Fitting a nanobody to an HMA domain

The target was an HMA domain-containing protein from Pseudomonadota, possibly just one domain of it: MITFHVNDMTCGHCAGLINKALKAIDDESKVTVDLERRLVSVVSTQSTIEDIRDAIAEAGYTPTSVEL

The starting binder was a nanobody of 121 residues: QVQLVESGGGLVQAGGSLRLSCAASGRTEGLATDGWFRQAPGKEREFVAVVAVKLGIIDYAHSVKGRFTISRDNAKNTVYLQMNSLKPEDTAVYYCAVKVRGEDGRQEEYWGQGTQVTVSS

Modelled complex:
Amino acid sequence: MITFHVNDMTCGHCAGLINKALKAIDDESKVTVDLERRLVSVVSTQSTIEDIRDAIAEAGYTPTSVEL
Amino acid sequence: QVQLVESGGGLVQAGGSLRLSCAASGRTEGLATDGWFRQAPGKEREFVAVVAVKLGIIDYAHSVKGRFTISRDNAKNTVYLQMNSLKPEDTAVYYCAVKVRGEDGRQEEYWGQGTQVTVSS
Repeated sequence: MITFHVNDMTCGHCAGLINKALKAIDDESKVTVDLERRLVSVVSTQSTIEDIRDAIAEAGYTPTSVEL
Repeated sequence: QVQLVESGGGLVQAGGSLRLSCAASGRTEGLATDGWFRQAPGKEREFVAVVAVKLGIIDYAHSVKGRFTISRDNAKNTVYLQMNSLKPEDTAVYYCAVKVRGEDGRQEEYWGQGTQVTVSS
């Protein structure tokens, strides 16, 4: 499981767009968006950390690496 | 550094259609998203539609799904909002907004001046 802080994820519609972006690069991934803590967690089958980071950025958000 | 020019607003009867345009110019390398927002008098600004440009991903507010269509002409850096089956509740100032990824990886947000859409009953 890969987790990013996305501090600019402040709107109610952010979760939907990020989820769609991550599903577009790997439709078998499991995506959790926590708007309260501003975290995006991904259980990936095929995507690298870089692929996931780039998808969040192309959705218009600023991911920073957190952990693990 | 990014200039946005909105057009296409106006007065229309309920059930009618309008097409909004937003042309982006300037430093548009790293353009991540194009979006539309709206604000009715006395209300908070609300999300309408967005496209993630490189991924080709589109999302809509629930209130406009099936009636509004966002599209983009990449050659012209222009985003459109086709608004069909308009209702008086759609009356608002519509804003174009873009996010551009800067060289440091941060998102820079730019807004247009807005265009008025008025839907009469």

The site spanned two helical stretches of the target, one carrying His13, Leu17, Lys20 and Ala21, the other Ala57, Glu58 and Ala59, plus the loop from Gly60 to Thr62. Numbering runs sequentially along each chain and follows no antibody scheme. Every structure and effect on binding here was computed, not measured.

The first variant was Leu55His + Ile58Thr + Arg106Gln. In the binder's CDR2 loop, Leu55 had rested against target Ala21 and Glu58, and the Ile58 backbone had hydrogen-bonded to target Lys20. In CDR3, Arg106 had grazed target Thr62. The binder bearing these changes was predicted to underperform the start. His55 found no lasting contact, and binder Ala32 came off target Glu58, while the other two changed positions behaved as before. Losing leucine's hydrophobic packing was the likeliest cost.

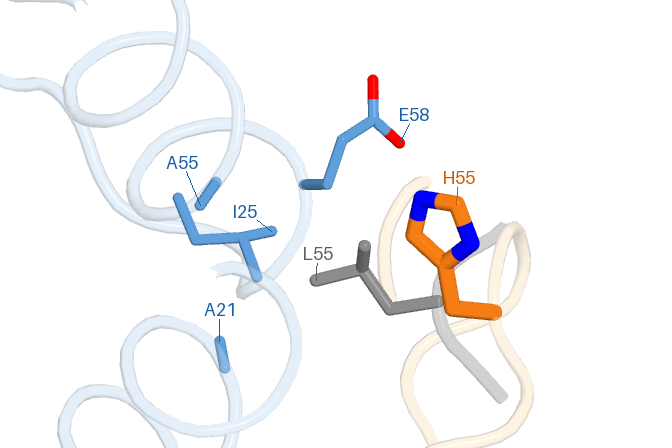
Leu55His beside target Ala21, Ile25, Ala55 and Glu58, with the old side chain gray, the new one orange and target residues blue. Throughout, dashed lines are the polar contacts of just the one model drawn; the text goes by what most predictions agree on, which may be fewer bonds.

Next came Lys54Arg + Ile57Val + Gly102Leu. Lys54 had touched target Glu58, Ile57 had covered target Lys20, Ala21 and Ala24, and Gly102 had no stable contact. In modelled binding, this variant was superior to the start, and it became the best design so far. Arg54 formed a salt bridge with target Glu58, Val57 gave up target Ala24, and Leu102 stayed unengaged. The new charge pair plausibly helped, though it was never tested alone.

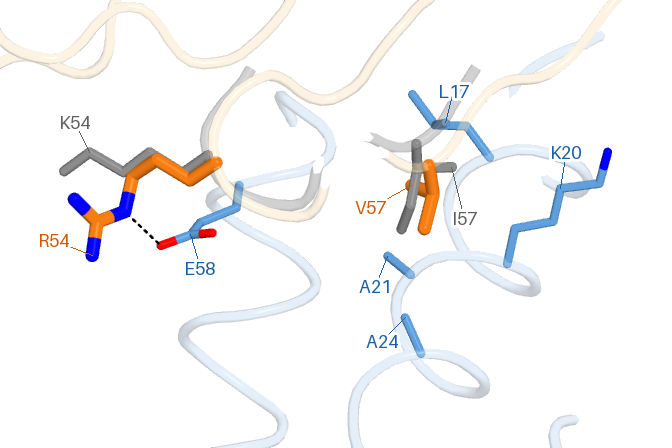
Ile57Val and Lys54Arg with target Lys20, Ala21, Ala24 and Glu58.

Val57Ala trimmed a binder side chain that lay against target Lys20 and Ala21. The alanine form was predicted to grip about as tightly, and valine stayed. Alanine still reached both residues, although target Lys20 lost its hydrogen bond to binder Ile58 and its salt bridge to binder Asp59. Those polar links may have mattered less than they appeared to.

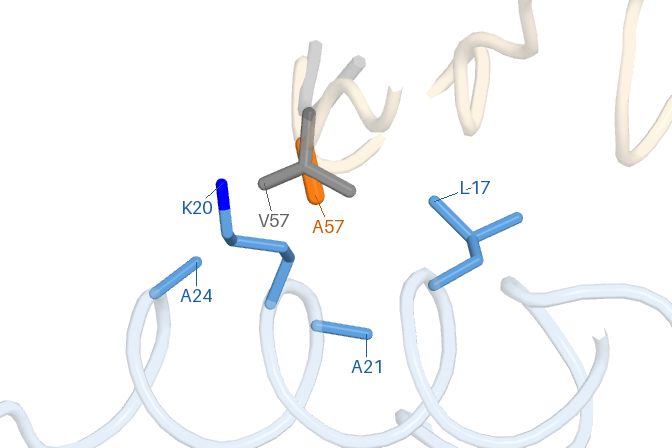
Val57Ala with target Leu17, Lys20, Ala21 and Ala24.

Thr33Tyr + Ile58Val + Gly105Arg altered all three CDRs. Thr33 had sat against target Ala59, Ile58 had bonded through its backbone to target Lys20, and Gly105 had brushed target Thr62. Computed binding was far lower, and the variant was dropped. It could not be placed reliably on the target, so crowding by the bulky tyrosine is only a guess.

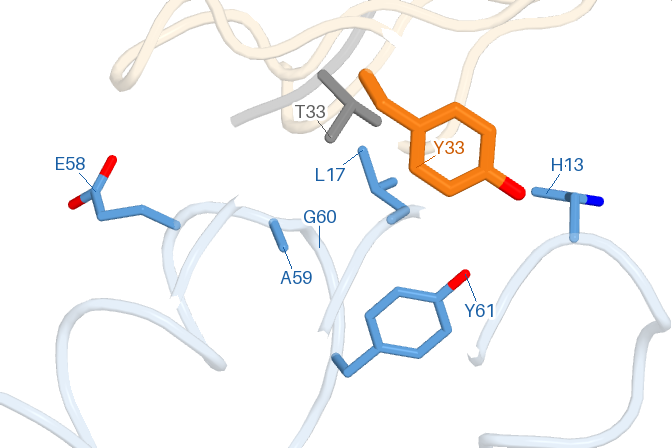
Thr33Tyr with target His13, Leu17, Ala59 and Tyr61.

Leu55Tyr + Ile58Val + Asp59Tyr stayed within CDR2. Leu55 had touched target Ala21, Ala55 and Glu58, while the Ile58 backbone and the Asp59 carboxylate held target Lys20. With these changes in place, the binder was predicted to fall far short of the best design so far. No dependable binding geometry emerged. Two aromatic rings may have been too much to fit against the helices.

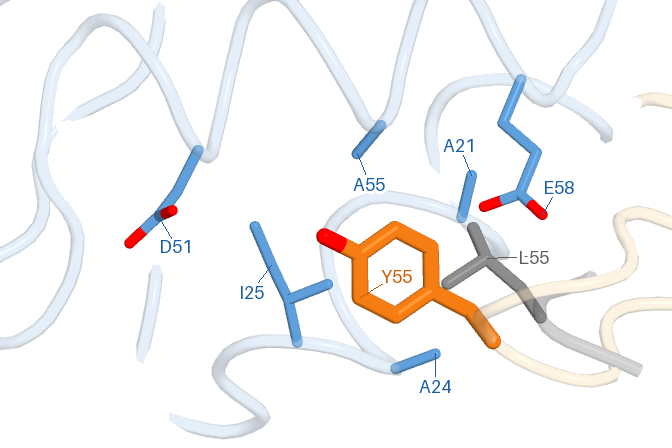
Leu55Tyr with target Ala21, Ile25, Ala55 and Glu58.

Val57Phe + Arg101Tyr + Gln107Tyr followed. Val57 had touched target Lys20 and Ala21, Arg101 had paired with target Asp54, and Gln107 had hydrogen-bonded to the target backbone at Ala57 and Tyr61. The binder bearing this trio underperformed by a wide margin in the prediction. Its position was uncertain, but added bulk and the removal of arginine's charge could both have contributed.

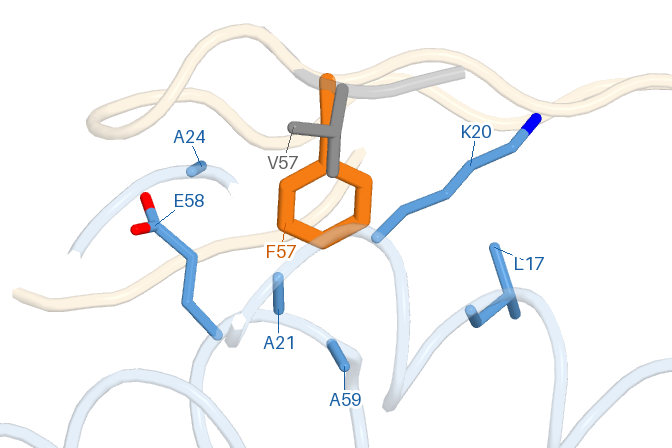
Val57Phe with target Leu17, Lys20, Ala21 and Ala24.

Ala52Ile enlarged a CDR2 residue that only just reached target Leu17, Glu58 and Ala59. In predicted binding, it was superior to the best design so far, and it was carried forward. Ile52 nestled against all three and target Ala21, which binder Val57 no longer touched. The branched hydrophobic side chain probably filled spare room between the helices, and as a lone change it could take the credit.

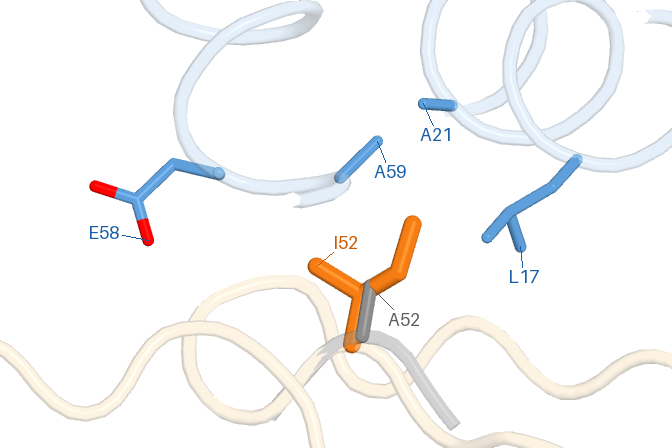
Ala52Ile with target Leu17, Ala21, Glu58 and Ala59.

On that background came Ala32Val + Ile58Leu + Gln107Met. Ala32 had skimmed target Ala57, Glu58 and Gly60, Ile58 had bonded to target Lys20, and Gln107 to the target backbone. This form was expected to grip about as tightly, and it was not adopted. Val32 and Leu58 behaved like their predecessors, while Met107 lost the hydrogen bonds but still lay against target Gly60. Either those bonds were dispensable or something else compensated.

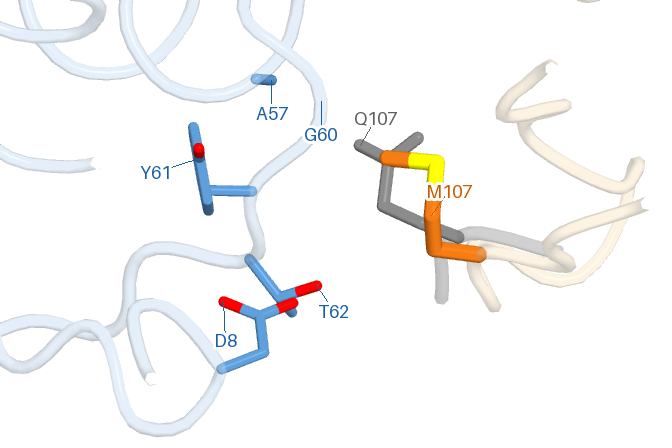
Gln107Met with target Ala57, Gly60, Tyr61 and Thr62.

Ala32Ile + Val57Ile + Gln107Trp replaced the same lightly engaged alanine and backbone-binding glutamine, along with the valine on target Lys20. Predicted binding was much lower. Trp107 traded glutamine's contacts for target Asp8, Ile32 met target Gly60, and Ile57 regained target Ala21 and Ala24. Meanwhile, binder Thr33 lost target Ala59, and binder Ile52 lost target Ala21 and Glu58. The larger side chains seemingly gained at the edges by loosening the center.

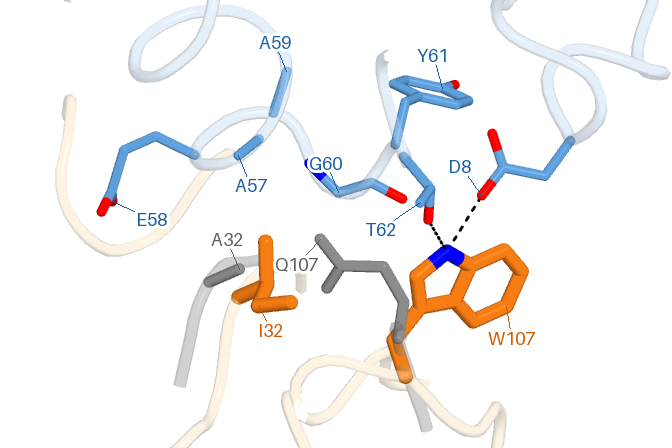
Gln107Trp and Ala32Ile with target Asp8, Ala57, Gly60 and Tyr61.

In Val57Leu + Ile58Asp + Gly105Glu, the first two positions had contacted target Lys20 and the third had grazed target Thr62. With these in place, the binder was modelled as underperforming the best design so far. Each new residue kept its predecessor's contact, but binder Ile52 slipped off target Ala21 and binder Asp59 sat less snugly on target Lys20. The added acids formed no salt bridges and may have been unwelcome near the target's own acidic residues.

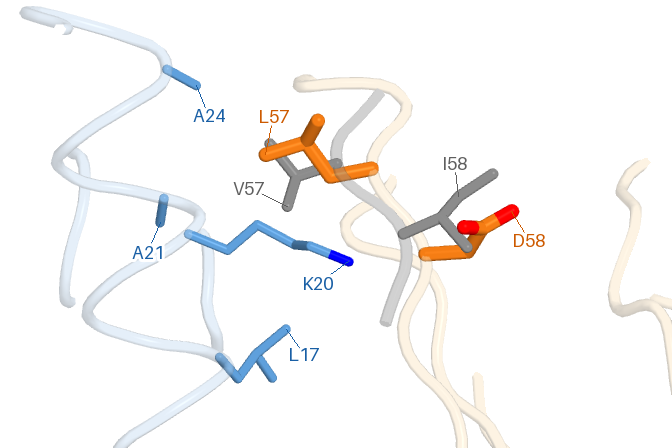
Val57Leu and Ile58Asp with target Leu17, Lys20, Ala21 and Ala24.

Then came Val50Trp + Asp59His + Lys99His. Val50 had leaned on target Leu17, Asp59 had paired with target Lys20, and Lys99 had hydrogen-bonded to the backbone of target Gly60. The binder bearing them was predicted to do far worse, and had no trustworthy placement. Tryptophan was perhaps too large, and histidine lacks lysine's reach, but their effects could not be separated.

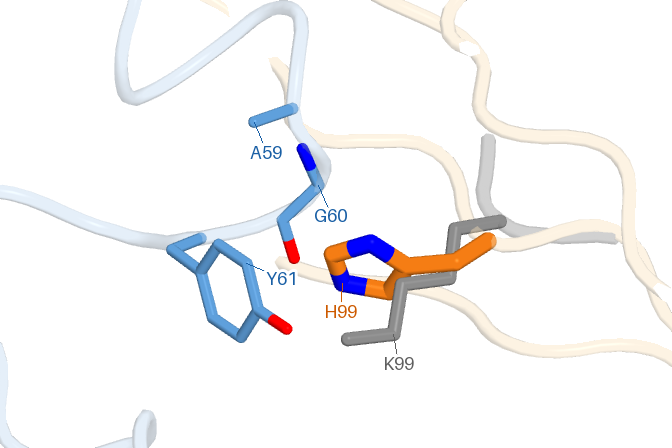
Lys99His with target Ala59, Gly60 and Tyr61, the variant overlaid on the earlier design's pose.

Val53Ile + Gly56Arg + Gly105Ser involved the fringe of the interface. Neither Val53 nor Gly56 had a consistent contact, and Gly105 scarcely met target Thr62. In computed binding, this variant surpassed the best design so far and replaced it. The new residues were no more engaged than the old, so their own contacts do not explain the gain. Binder Ala32 and Arg101 did settle against target Glu58, suggesting an indirect effect on loop shape.

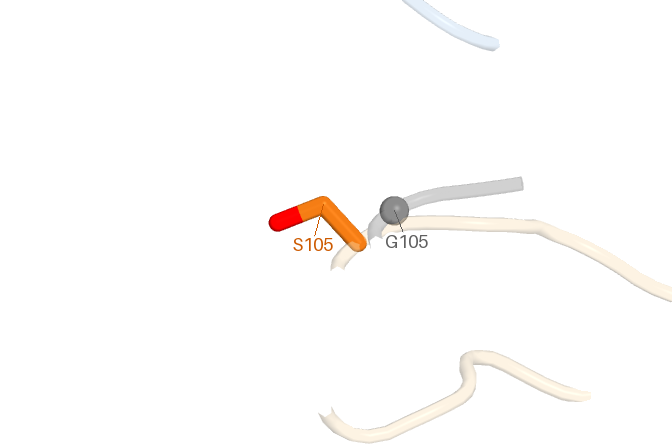
Gly105Ser, with no target residue near enough to be drawn.

Val50Ser put a small polar residue where the binder's valine had pressed on target Leu17. The serine form was predicted to grip less tightly. Ser50 hardly reached the leucine, so the likely cost was lost hydrophobic contact.

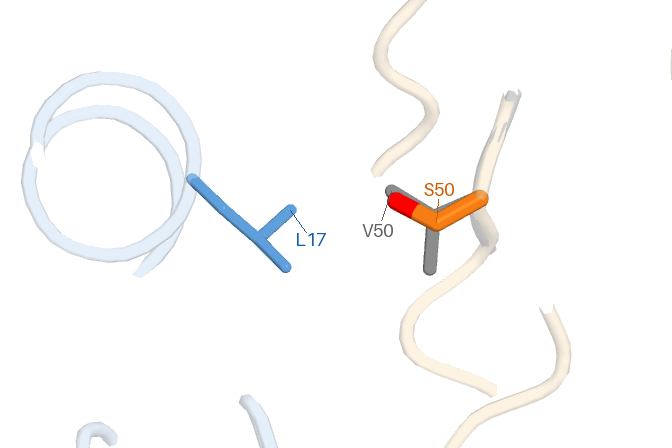
Val50Ser with target Leu17.

Val50Leu lengthened the same side chain facing target Leu17. For this change, modelled binding was far lower. Leu50 kept the contact, and the only loss was binder Arg101's packing against target Glu58, which hardly explains so large a drop. Taken with serine, the result suggested a narrow size preference.

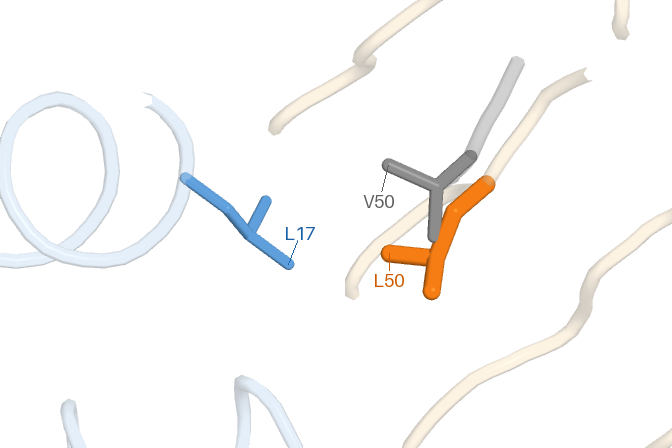
Val50Leu with target Leu17.

Ile58Leu + Lys99Arg + Gln107Met altered residues that had hydrogen-bonded to the target: Ile58 to Lys20, Lys99 to Gly60, and Gln107 to Ala57 and Tyr61. With these in place, the binder was predicted to trail the best design so far. Arg99 kept its bond and added a salt bridge to target Asp8, but Met107 lost glutamine's bonds and binder Arg101 lost its salt bridge to target Asp54. Since the other two changes had been tolerated in a different combination, suspicion fell tentatively on Arg99 rearranging CDR3.

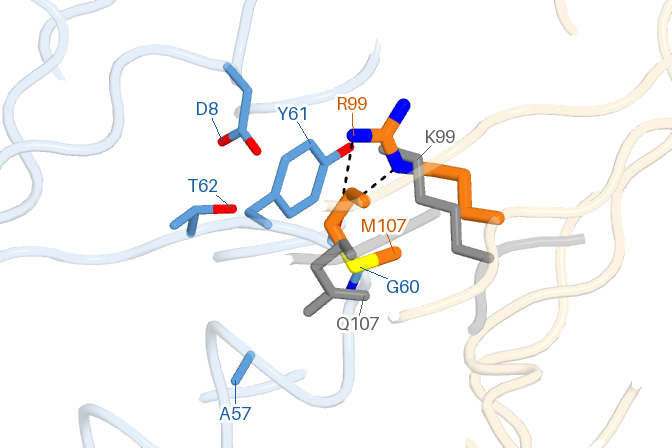
Gln107Met and Lys99Arg with target Asp8, Ala57, Gly60 and Tyr61.

Another variant was Ala32Ser + Leu55Thr + Asp59Arg. Ala32 had touched target Glu58, Leu55 had spanned target Ala21, Ala55 and Glu58, and Asp59 had paired with target Lys20. The binder bearing these changes greatly underperformed in the prediction, leaving no reliable complex to inspect. Arginine facing a lysine could have caused repulsion, and threonine offered less hydrophobic surface than leucine.

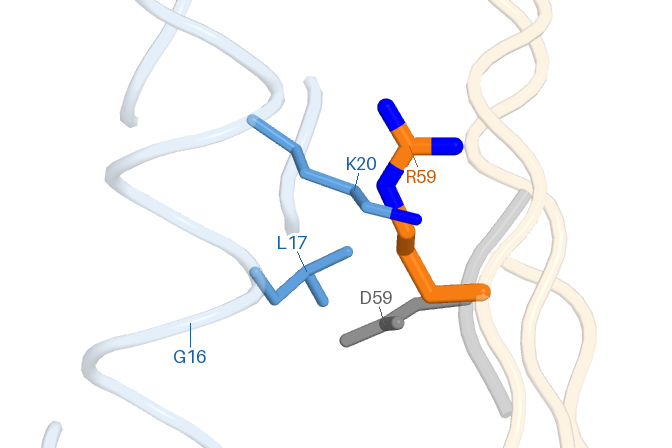
Asp59Arg with target Gly16, Leu17 and Lys20, the variant overlaid on the earlier design's pose.

The best design overall carried Ala52Ile + Val53Ile + Lys54Arg + Gly56Arg + Ile57Val + Gly102Leu + Gly105Ser. It was predicted to bind far better than the start, with a confidently modelled interface. Its sequence was: QVQLVESGGGLVQAGGSLRLSCAASGRTEGLATDGWFRQAPGKEREFVAVVIIRLRVIDYAHSVKGRFTISRDNAKNTVYLQMNSLKPEDTAVYYCAVKVRLEDSRQEEYWGQGTQVTVSS

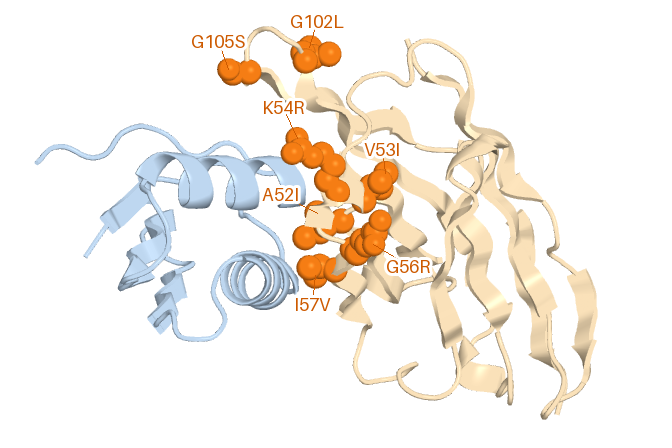
The whole final complex, with the target pale blue, the binder pale orange and side chains that differ from the start as orange spheres.

Against this target, the predictions favored a closely fitted hydrophobic center: binder Val50 on target Leu17, with binder Ile52 and Leu55 bridging the two helices. The clearest evidence came from single changes, where isoleucine beat alanine at 52 and valine beat both serine and leucine at 50. Binder position 57 accepted valine or alanine. Nearby, compact Thr33 met target Ala59, and framework Phe37 and Phe47, never varied, met target His13.

Around that center, the favored design offered complementary charges, with Arg54 facing target Glu58, Arg101 facing target Asp54 and Glu58, and Asp59 facing target Lys20, although that last bridge was once lost without penalty. The binder's long, flexible Lys99 and Gln107 reached the target backbone around Gly60, with methionine tolerated at 107 in one combination.

The predictions disfavored new aromatic bulk at the interface, polar replacements for the binder's central hydrophobic residues, and every variant that replaced its Asp59. Most of those warnings came from grouped changes, so they apply more firmly to the combinations than to any one residue.